# Designing a minibinder against an archaeal IclR-type helix-turn-helix protein

The site on this HTH iclR-type domain-containing protein, from a Candidatus Bathyarchaeota archaeon, is mostly helical and largely hydrophobic. A binder must cover its aliphatic and aromatic side chains while accommodating the polar groups among them. All structures and binding outcomes here are computed, not measured.

Target: MVEWEQALEDISPTTSQFKVLVYLSFKGATQPTDISEQTGIPAGTVRPALRTLLEKGYVKQNEDSSYYSLIPFTEIVSHLYSVVKK

Starting binder, 91 residues: SEEELEEILEKALEIAEFLESLGGKSDEELKEAAKEKFGEKELKEFGKKLAKVILKSPKGREIFESIKEILDSDEFYIDFALSIVKILFLN

Predicted starting complex, target first:
Amino acid sequence: MVEWEQALEDISPTTSQFKVLVYLSFKGATQPTDISEQTGIPAGTVRPALRTLLEKGYVKQNEDSSYYSLIPFTEIVSHLYSVVKK
Amino acid sequence: SEEELEEILEKALEIAEFLESLGGKSDEELKEAAKEKFGEKELKEFGKKLAKVILKSPKGREIFESIKEILDSDEFYIDFALSIVKILFLN
Repeated sequence: MVEWEQALEDISPTTSQFKVLVYLSFKGATQPTDISEQTGIPAGTVRPALRTLLEKGYVKQNEDSSYYSLIPFTEIVSHLYSVVKK
Repeated sequence: SEEELEEILEKALEIAEFLESLGGKSDEELKEAAKEKFGEKELKEFGKKLAKVILKSPKGREIFESIKEILDSDEFYIDFALSIVKILFLN
């Protein structure tokens, strides 16, 4: 059983990892070059962030090299709500 | 202020009651129905009001500003608003 709240607490919100994860959770499956173009994050930063997210089990890669988030956008919002509620 | 929070919660409840009345709809169908019922502009503005509440929390602000940097769009605020409504009232 995967606990998405723990995953979201593990990732600092100021990192490119968090920003890439957020993008994928909202937009769906996206290739690395498109992630870079749409977010403005340099491709040289996007690819290592995706590798780390993949290793942690927060994203997966499709056969066409696009990545998608296993963490739903609503869980990111729920995490935000829980942080504010404290 | 307390009055602003009360107005926000009243609007959230109104939206939640509407969504519950629809029953059996997908998330996308519920979003489109909410846009038709309340208006896209009104839902966006509601999402921005919710964001202002979140921005008062230092930790909330840090998370929200990072999200906004990537997703700052009308559709983001609408999805954000509806997600909060679901968290508060619909589980």

Binder helix 4 runs past the target's Pro13, Phe18, Val22 and Leu80, while helix 5 faces its Phe26, Val77 and Tyr81. Each trial is compared with the reference, the best design so far.

## Methionine in place of Ile84, isoleucine in place of Leu88

Together, these helix 5 swaps are predicted to strengthen binding. Met84 keeps isoleucine's contact with target Val77 and also reaches Tyr81, which Ile88 touches as leucine did. Binder Leu71 gains target Phe73. Methionine's longer, flexible chain may cover this patch more fully, but neither swap is tested alone. Both enter the reference.

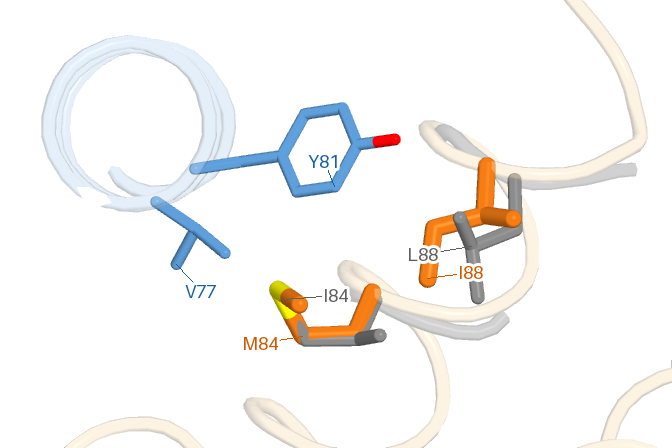
Met84 and Ile88 near target Val77 and Tyr81, with old side chains gray, new ones orange and target residues blue. The close-ups each come from a single predicted structure, whose polar contacts are dashed; the text follows the consensus of the predictions, so the two can differ.

## Glutamine in place of Ile63, asparagine in place of Ile87

This pair ranks far worse, and the complex cannot be modelled reliably. In the reference, Ile63 on helix 4 meets target Pro13, Leu80 and Val83, while Ile87 on helix 5 meets Val77, Ser78 and Tyr81. Amides are costly to bury without hydrogen-bond partners, so either swap could be responsible.

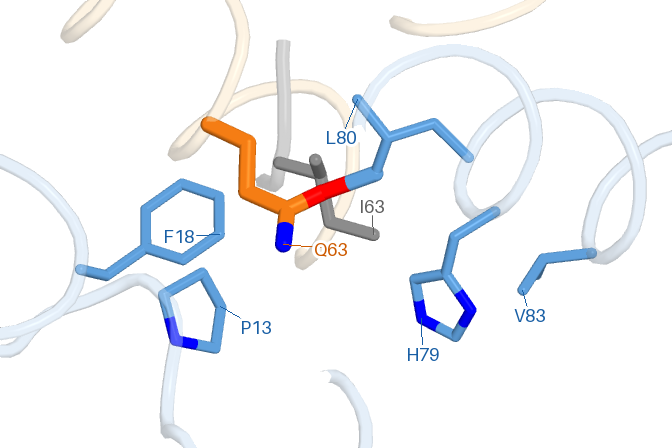
The Gln63 swap, with target Pro13, Leu80 and Val83.

## Leucine in place of Gly60

The swap is predicted to weaken binding greatly. Gly60, on helix 4, only grazes target Leu80, Val83 and Val84. The leucine variant has no dependable placement, but having no side chain may be what lets the helices approach closely here.

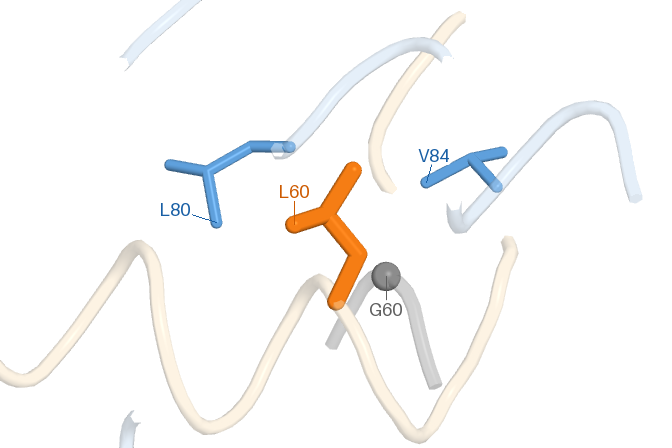
The Leu60 swap, with target Leu80 and Val84.

## Leucine in place of Lys59

This helix 4 swap is expected to reduce affinity sharply. Lys59 rests against target Val83, seemingly a suitable neighbor for leucine, yet the variant's binding geometry is uncertain. The contacts leave the loss unexplained.

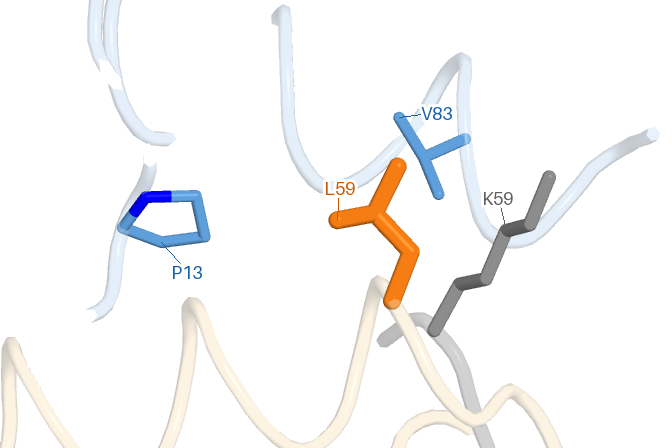
The Leu59 swap, with target Pro13 and Val83.

## Leucine in place of Glu62

Predicted binding is essentially unchanged. Both side chains reach from helix 4 to the target's loop residues Pro13 and Thr14, though binder Leu71 loses Phe73. The charge appears dispensable, and the reference keeps glutamate.

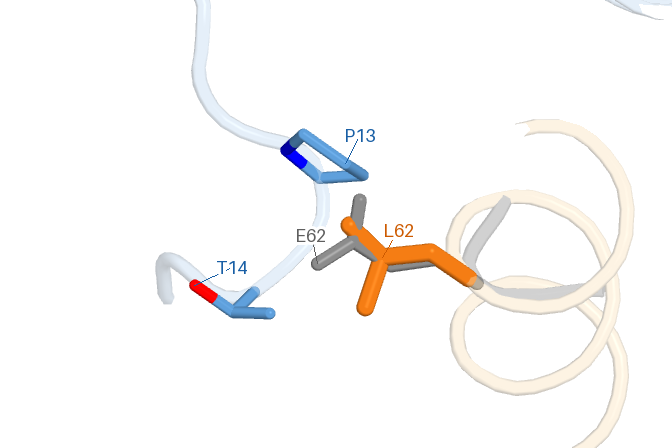
The Leu62 swap, with target Pro13 and Thr14.

## Phenylalanine in place of Ile70

This swap is predicted to diminish binding substantially. Ile70, on helix 4, nestles among target Lys19, Val22, Tyr23 and Thr39, whereas phenylalanine retains only Lys19 and Thr39. Binder Glu69 also stops packing against Lys19, and Leu71 trades Val22 and Phe73 for Lys27. The rigid ring probably fits poorly and disturbs its neighbors.

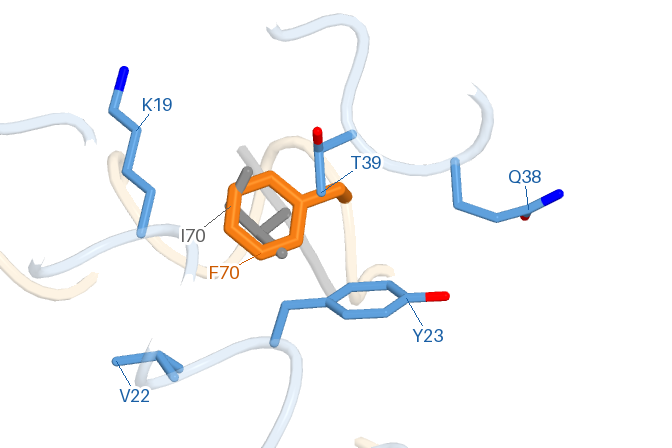
The Phe70 swap, with target Lys19, Val22, Tyr23 and Thr39.

## Glutamine in place of Ile63, asparagine in place of Ser83

The combination ranks far worse and yields no trustworthy arrangement of the chains. Glutamine removes hydrophobic cover from target Leu80 and Val83, while asparagine may crowd Val77, which the small Ser83 touches from helix 5. Their effects cannot be separated.

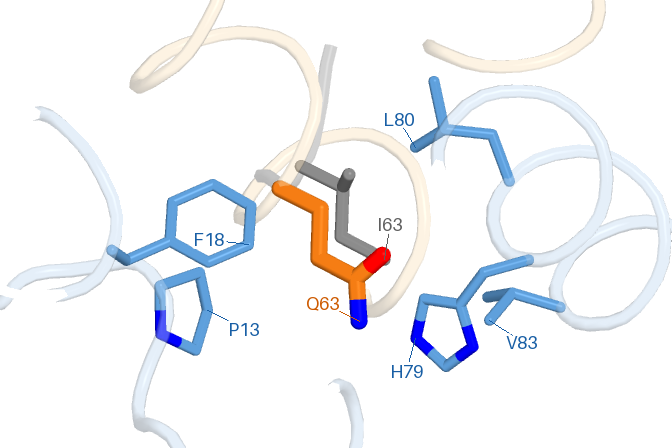
The Gln63 swap, with target Phe18, Leu80 and Val83.

## Tryptophan in place of Gly60

A large drop in affinity is expected. The binder's position is again unresolved, but the indole presumably needs more room than glycine leaves beside target Leu80 and Val84.

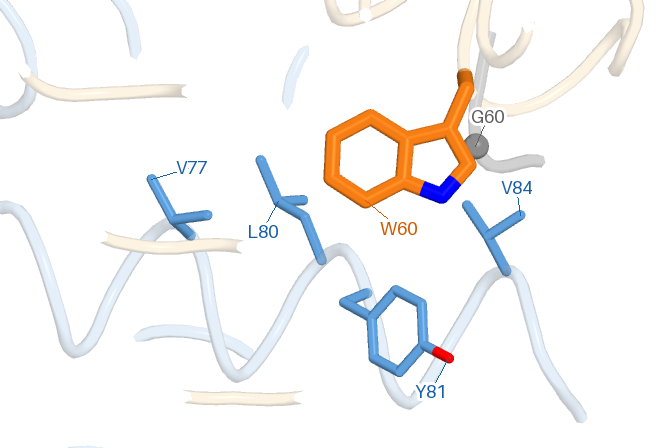
The Trp60 swap, with target Leu80, Tyr81 and Val84.

## Leucine in place of Gly60, glutamine in place of Ile63

These swaps are predicted to weaken binding severely. A helical turn apart, both original residues face target Leu80 and Val83. Adding bulk at one and polarity at the other gives no reliable complex, and leucine alone already causes a large predicted loss.

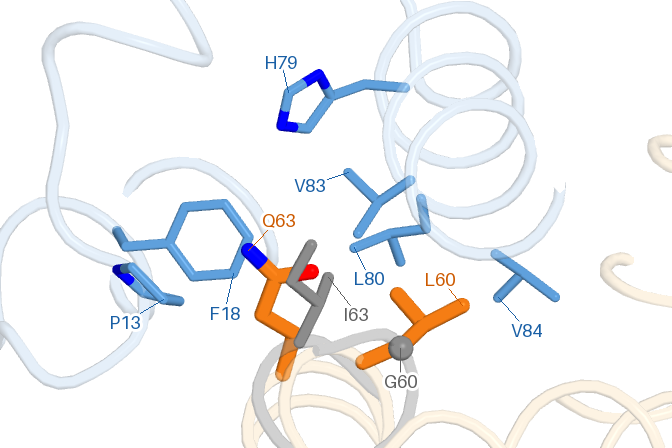
The Leu60 and Gln63 swaps, with target Leu80, Val83 and Val84.

## Asparagine in place of Ser66

The design ranks about level with the reference, which keeps serine. Ser66, on helix 4, hydrogen-bonds to the target's Pro13 backbone and touches Phe18. Asparagine instead leans against Pro13 and Lys19, while binder Glu69 and Leu71 lose their packing against Lys19 and Phe73, respectively. The hydrogen bond seems replaceable.

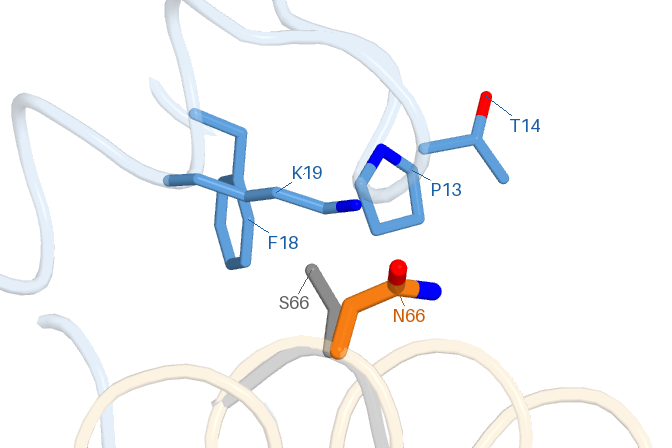
The Asn66 swap, with target Pro13, Phe18 and Lys19.

## Tryptophan in place of Leu71, threonine in place of Phe76

The pair is expected to reduce affinity markedly. Leu71 on helix 4 and Phe76 on helix 5 both cover target Phe26 and Phe73, with Leu71 also reaching Val22. Tryptophan merely brushes Phe26, and threonine makes no lasting contact. A new salt bridge from binder Asp72 to target Lys27 apparently cannot offset the uncovered aromatic patch.

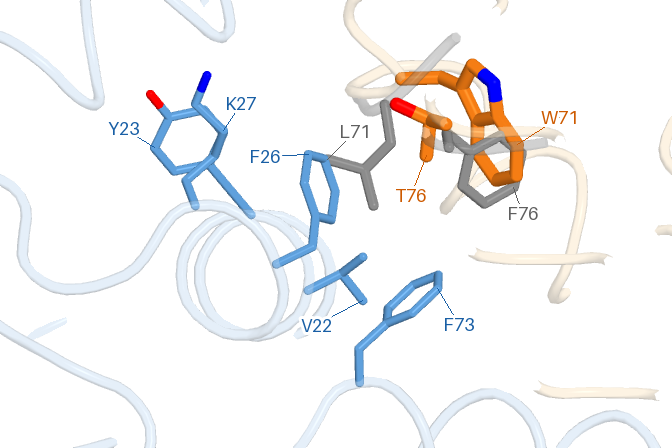
The Trp71 and Thr76 swaps, with target Val22, Phe26 and Phe73.

## Glutamate in place of Asp79

This swap is predicted to boost binding and joins the reference. Both acids lie against target Phe26 from helix 5, so the contacts do not explain the gain. Glutamate's extra methylene may sit better against the ring, and it generally favors helices more than aspartate does.

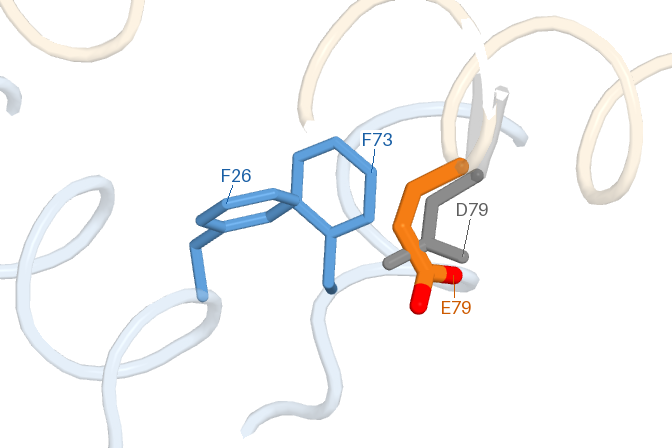
The Glu79 swap, with target Phe26 and Phe73.

## Leucine in place of Gly60, glutamine in place of Ile63, with Glu79

On the updated reference, this pair ranks worse. Leu60 presses against target Leu80 and Val83, while Gln63 leaves isoleucine's partners for Trp4 and Leu8, hydrogen-bonding to Trp4. Binder Ser57 loses target Val84, and Ile70 loses Tyr23. The new contacts may compensate partly, but not fully.

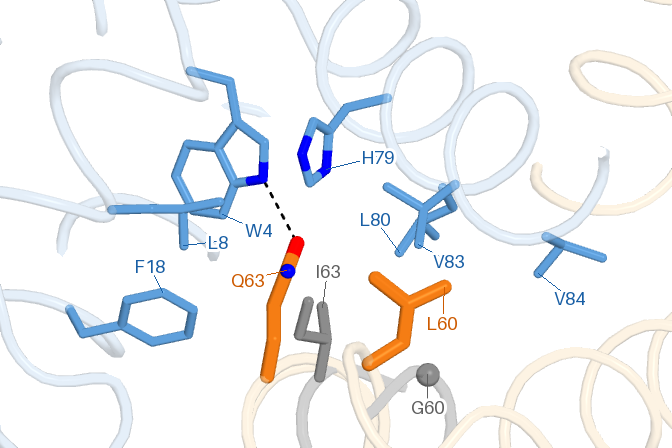
The Leu60 and Gln63 swaps, with target Trp4, Leu8, Leu80 and Val83.

## Leucine in place of Gly60, asparagine in place of Ile87

Predicted binding falls steeply. Leu60 meets target Leu80, Val83 and Val84, but binder Ile54 and Ser57 lose Val84, and Ile63 loses Val83. Asn87 hydrogen-bonds to target Ser78 and keeps Tyr81 while giving up Val77. Leucine may act as a wedge, and asparagine's share of the loss is unknown.

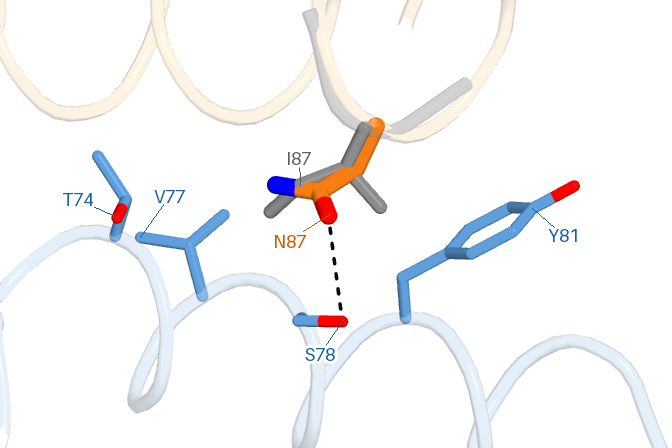
The Asn87 swap, with target Val77, Ser78 and Tyr81.

## Glutamate in place of Lys41, aspartate in place of Glu79

Together these are predicted to diminish binding. Position 41, on helix 3, stays clear of the target with either charge. Asp79 still touches target Phe26, though binder Ile70 loses Val22. The result agrees with the earlier preference for Glu79, but the charge reversal may also contribute.

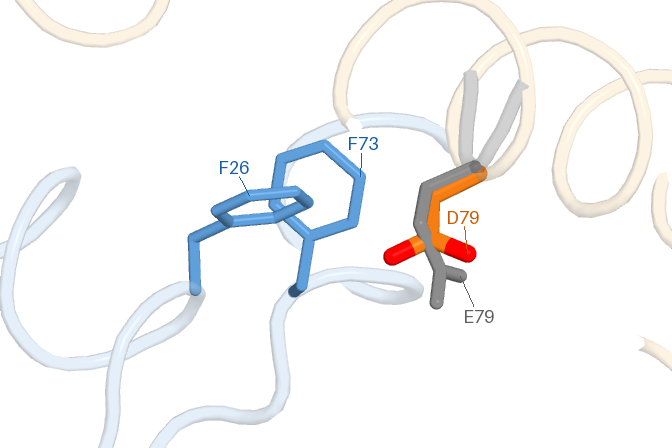
The Asp79 swap, with target Phe26 and Phe73.

## Glutamine in place of Ile63, asparagine in place of Ser83, with Glu79

This combination ranks far below the reference. Gln63 keeps target Pro13 and hydrogen-bonds to His79, but abandons Leu80 and Val83. Asn83 keeps Val77 and adds a hydrogen bond to Thr74, while binder Phe64 loses Leu80. The polar gains seem a poor exchange for the hydrophobic contacts.

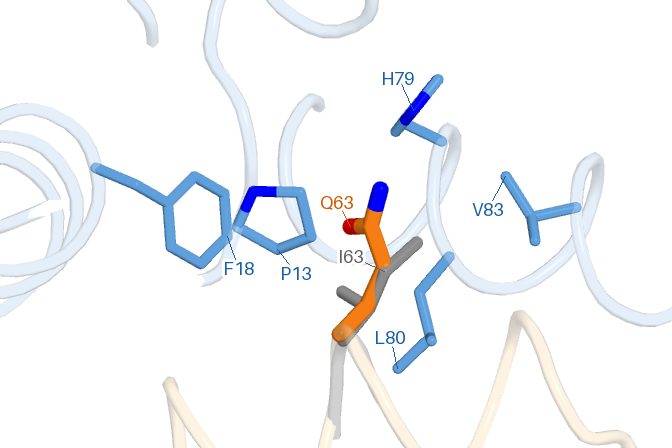
The Gln63 swap, with target Pro13, His79, Leu80 and Val83.

## Leucine in place of Gly60, with Glu79

The single swap is expected to reduce affinity greatly. Leucine contacts target Leu80 and Val83 more firmly than glycine does, but binder Ile63 loses both, and Ser57 loses Val84. This suggests that a side chain here displaces more useful packing than it supplies.

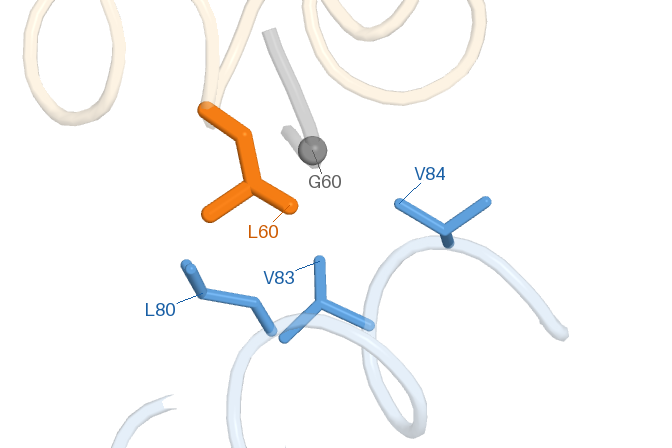
The Leu60 swap, with target Leu80, Val83 and Val84.

## Leucine in place of Phe64, methionine in place of Glu75

The pair is predicted to weaken binding. Leu64, on helix 4, keeps phenylalanine's contact with target Leu80. On helix 5, Met75 settles against Phe26, which glutamate only skims. Binder Leu71 gains Tyr23 and Ile70 loses Val22, leaving no clear cause for the decline.

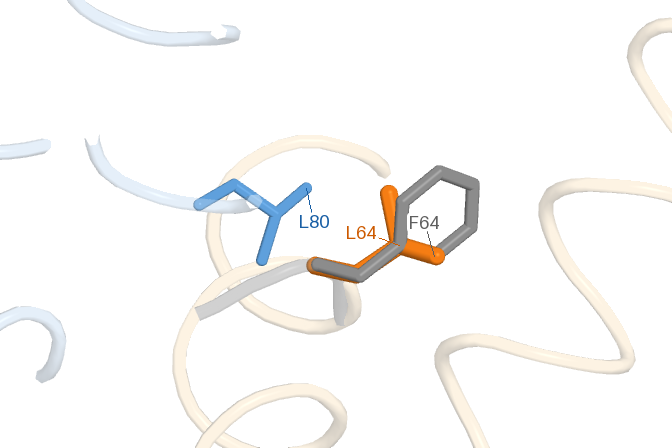
The Leu64 swap, with target Leu80.

## What the predictions favor

The best design carries Glu79, Met84 and Ile88. It ranks far better than the start, and its interface is modelled with confidence.

Final binder: SEEELEEILEKALEIAEFLESLGGKSDEELKEAAKEKFGEKELKEFGKKLAKVILKSPKGREIFESIKEILDSDEFYIEFALSMVKIIFLN

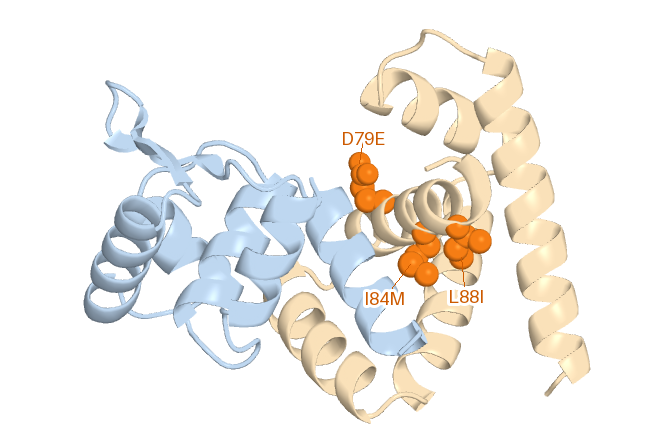
The final complex, with the target pale blue, the binder pale orange and the changed side chains as orange spheres.

The predictions favor closely fitted hydrophobic side chains on binder helices 4 and 5. Ile63 and Phe64 cover target Leu80, Ile67 and Ile70 cover Val22, and Leu71 and Phe76 cover Phe73. Phe80, Met84, Ile87 and Ile88 line the target's Val77 and Tyr81 stretch. Glutamate is preferred to aspartate at binder position 79, beside target Phe26, and positions 62 and 66 tolerate the alternatives tried.

The predictions argue against bulk at binder Gly60, phenylalanine in place of Ile70 and leucine in place of Lys59. Designs with polar residues at 63, 76 or 87 also rank worse, even with new hydrogen bonds, although those swaps are tested only in combinations.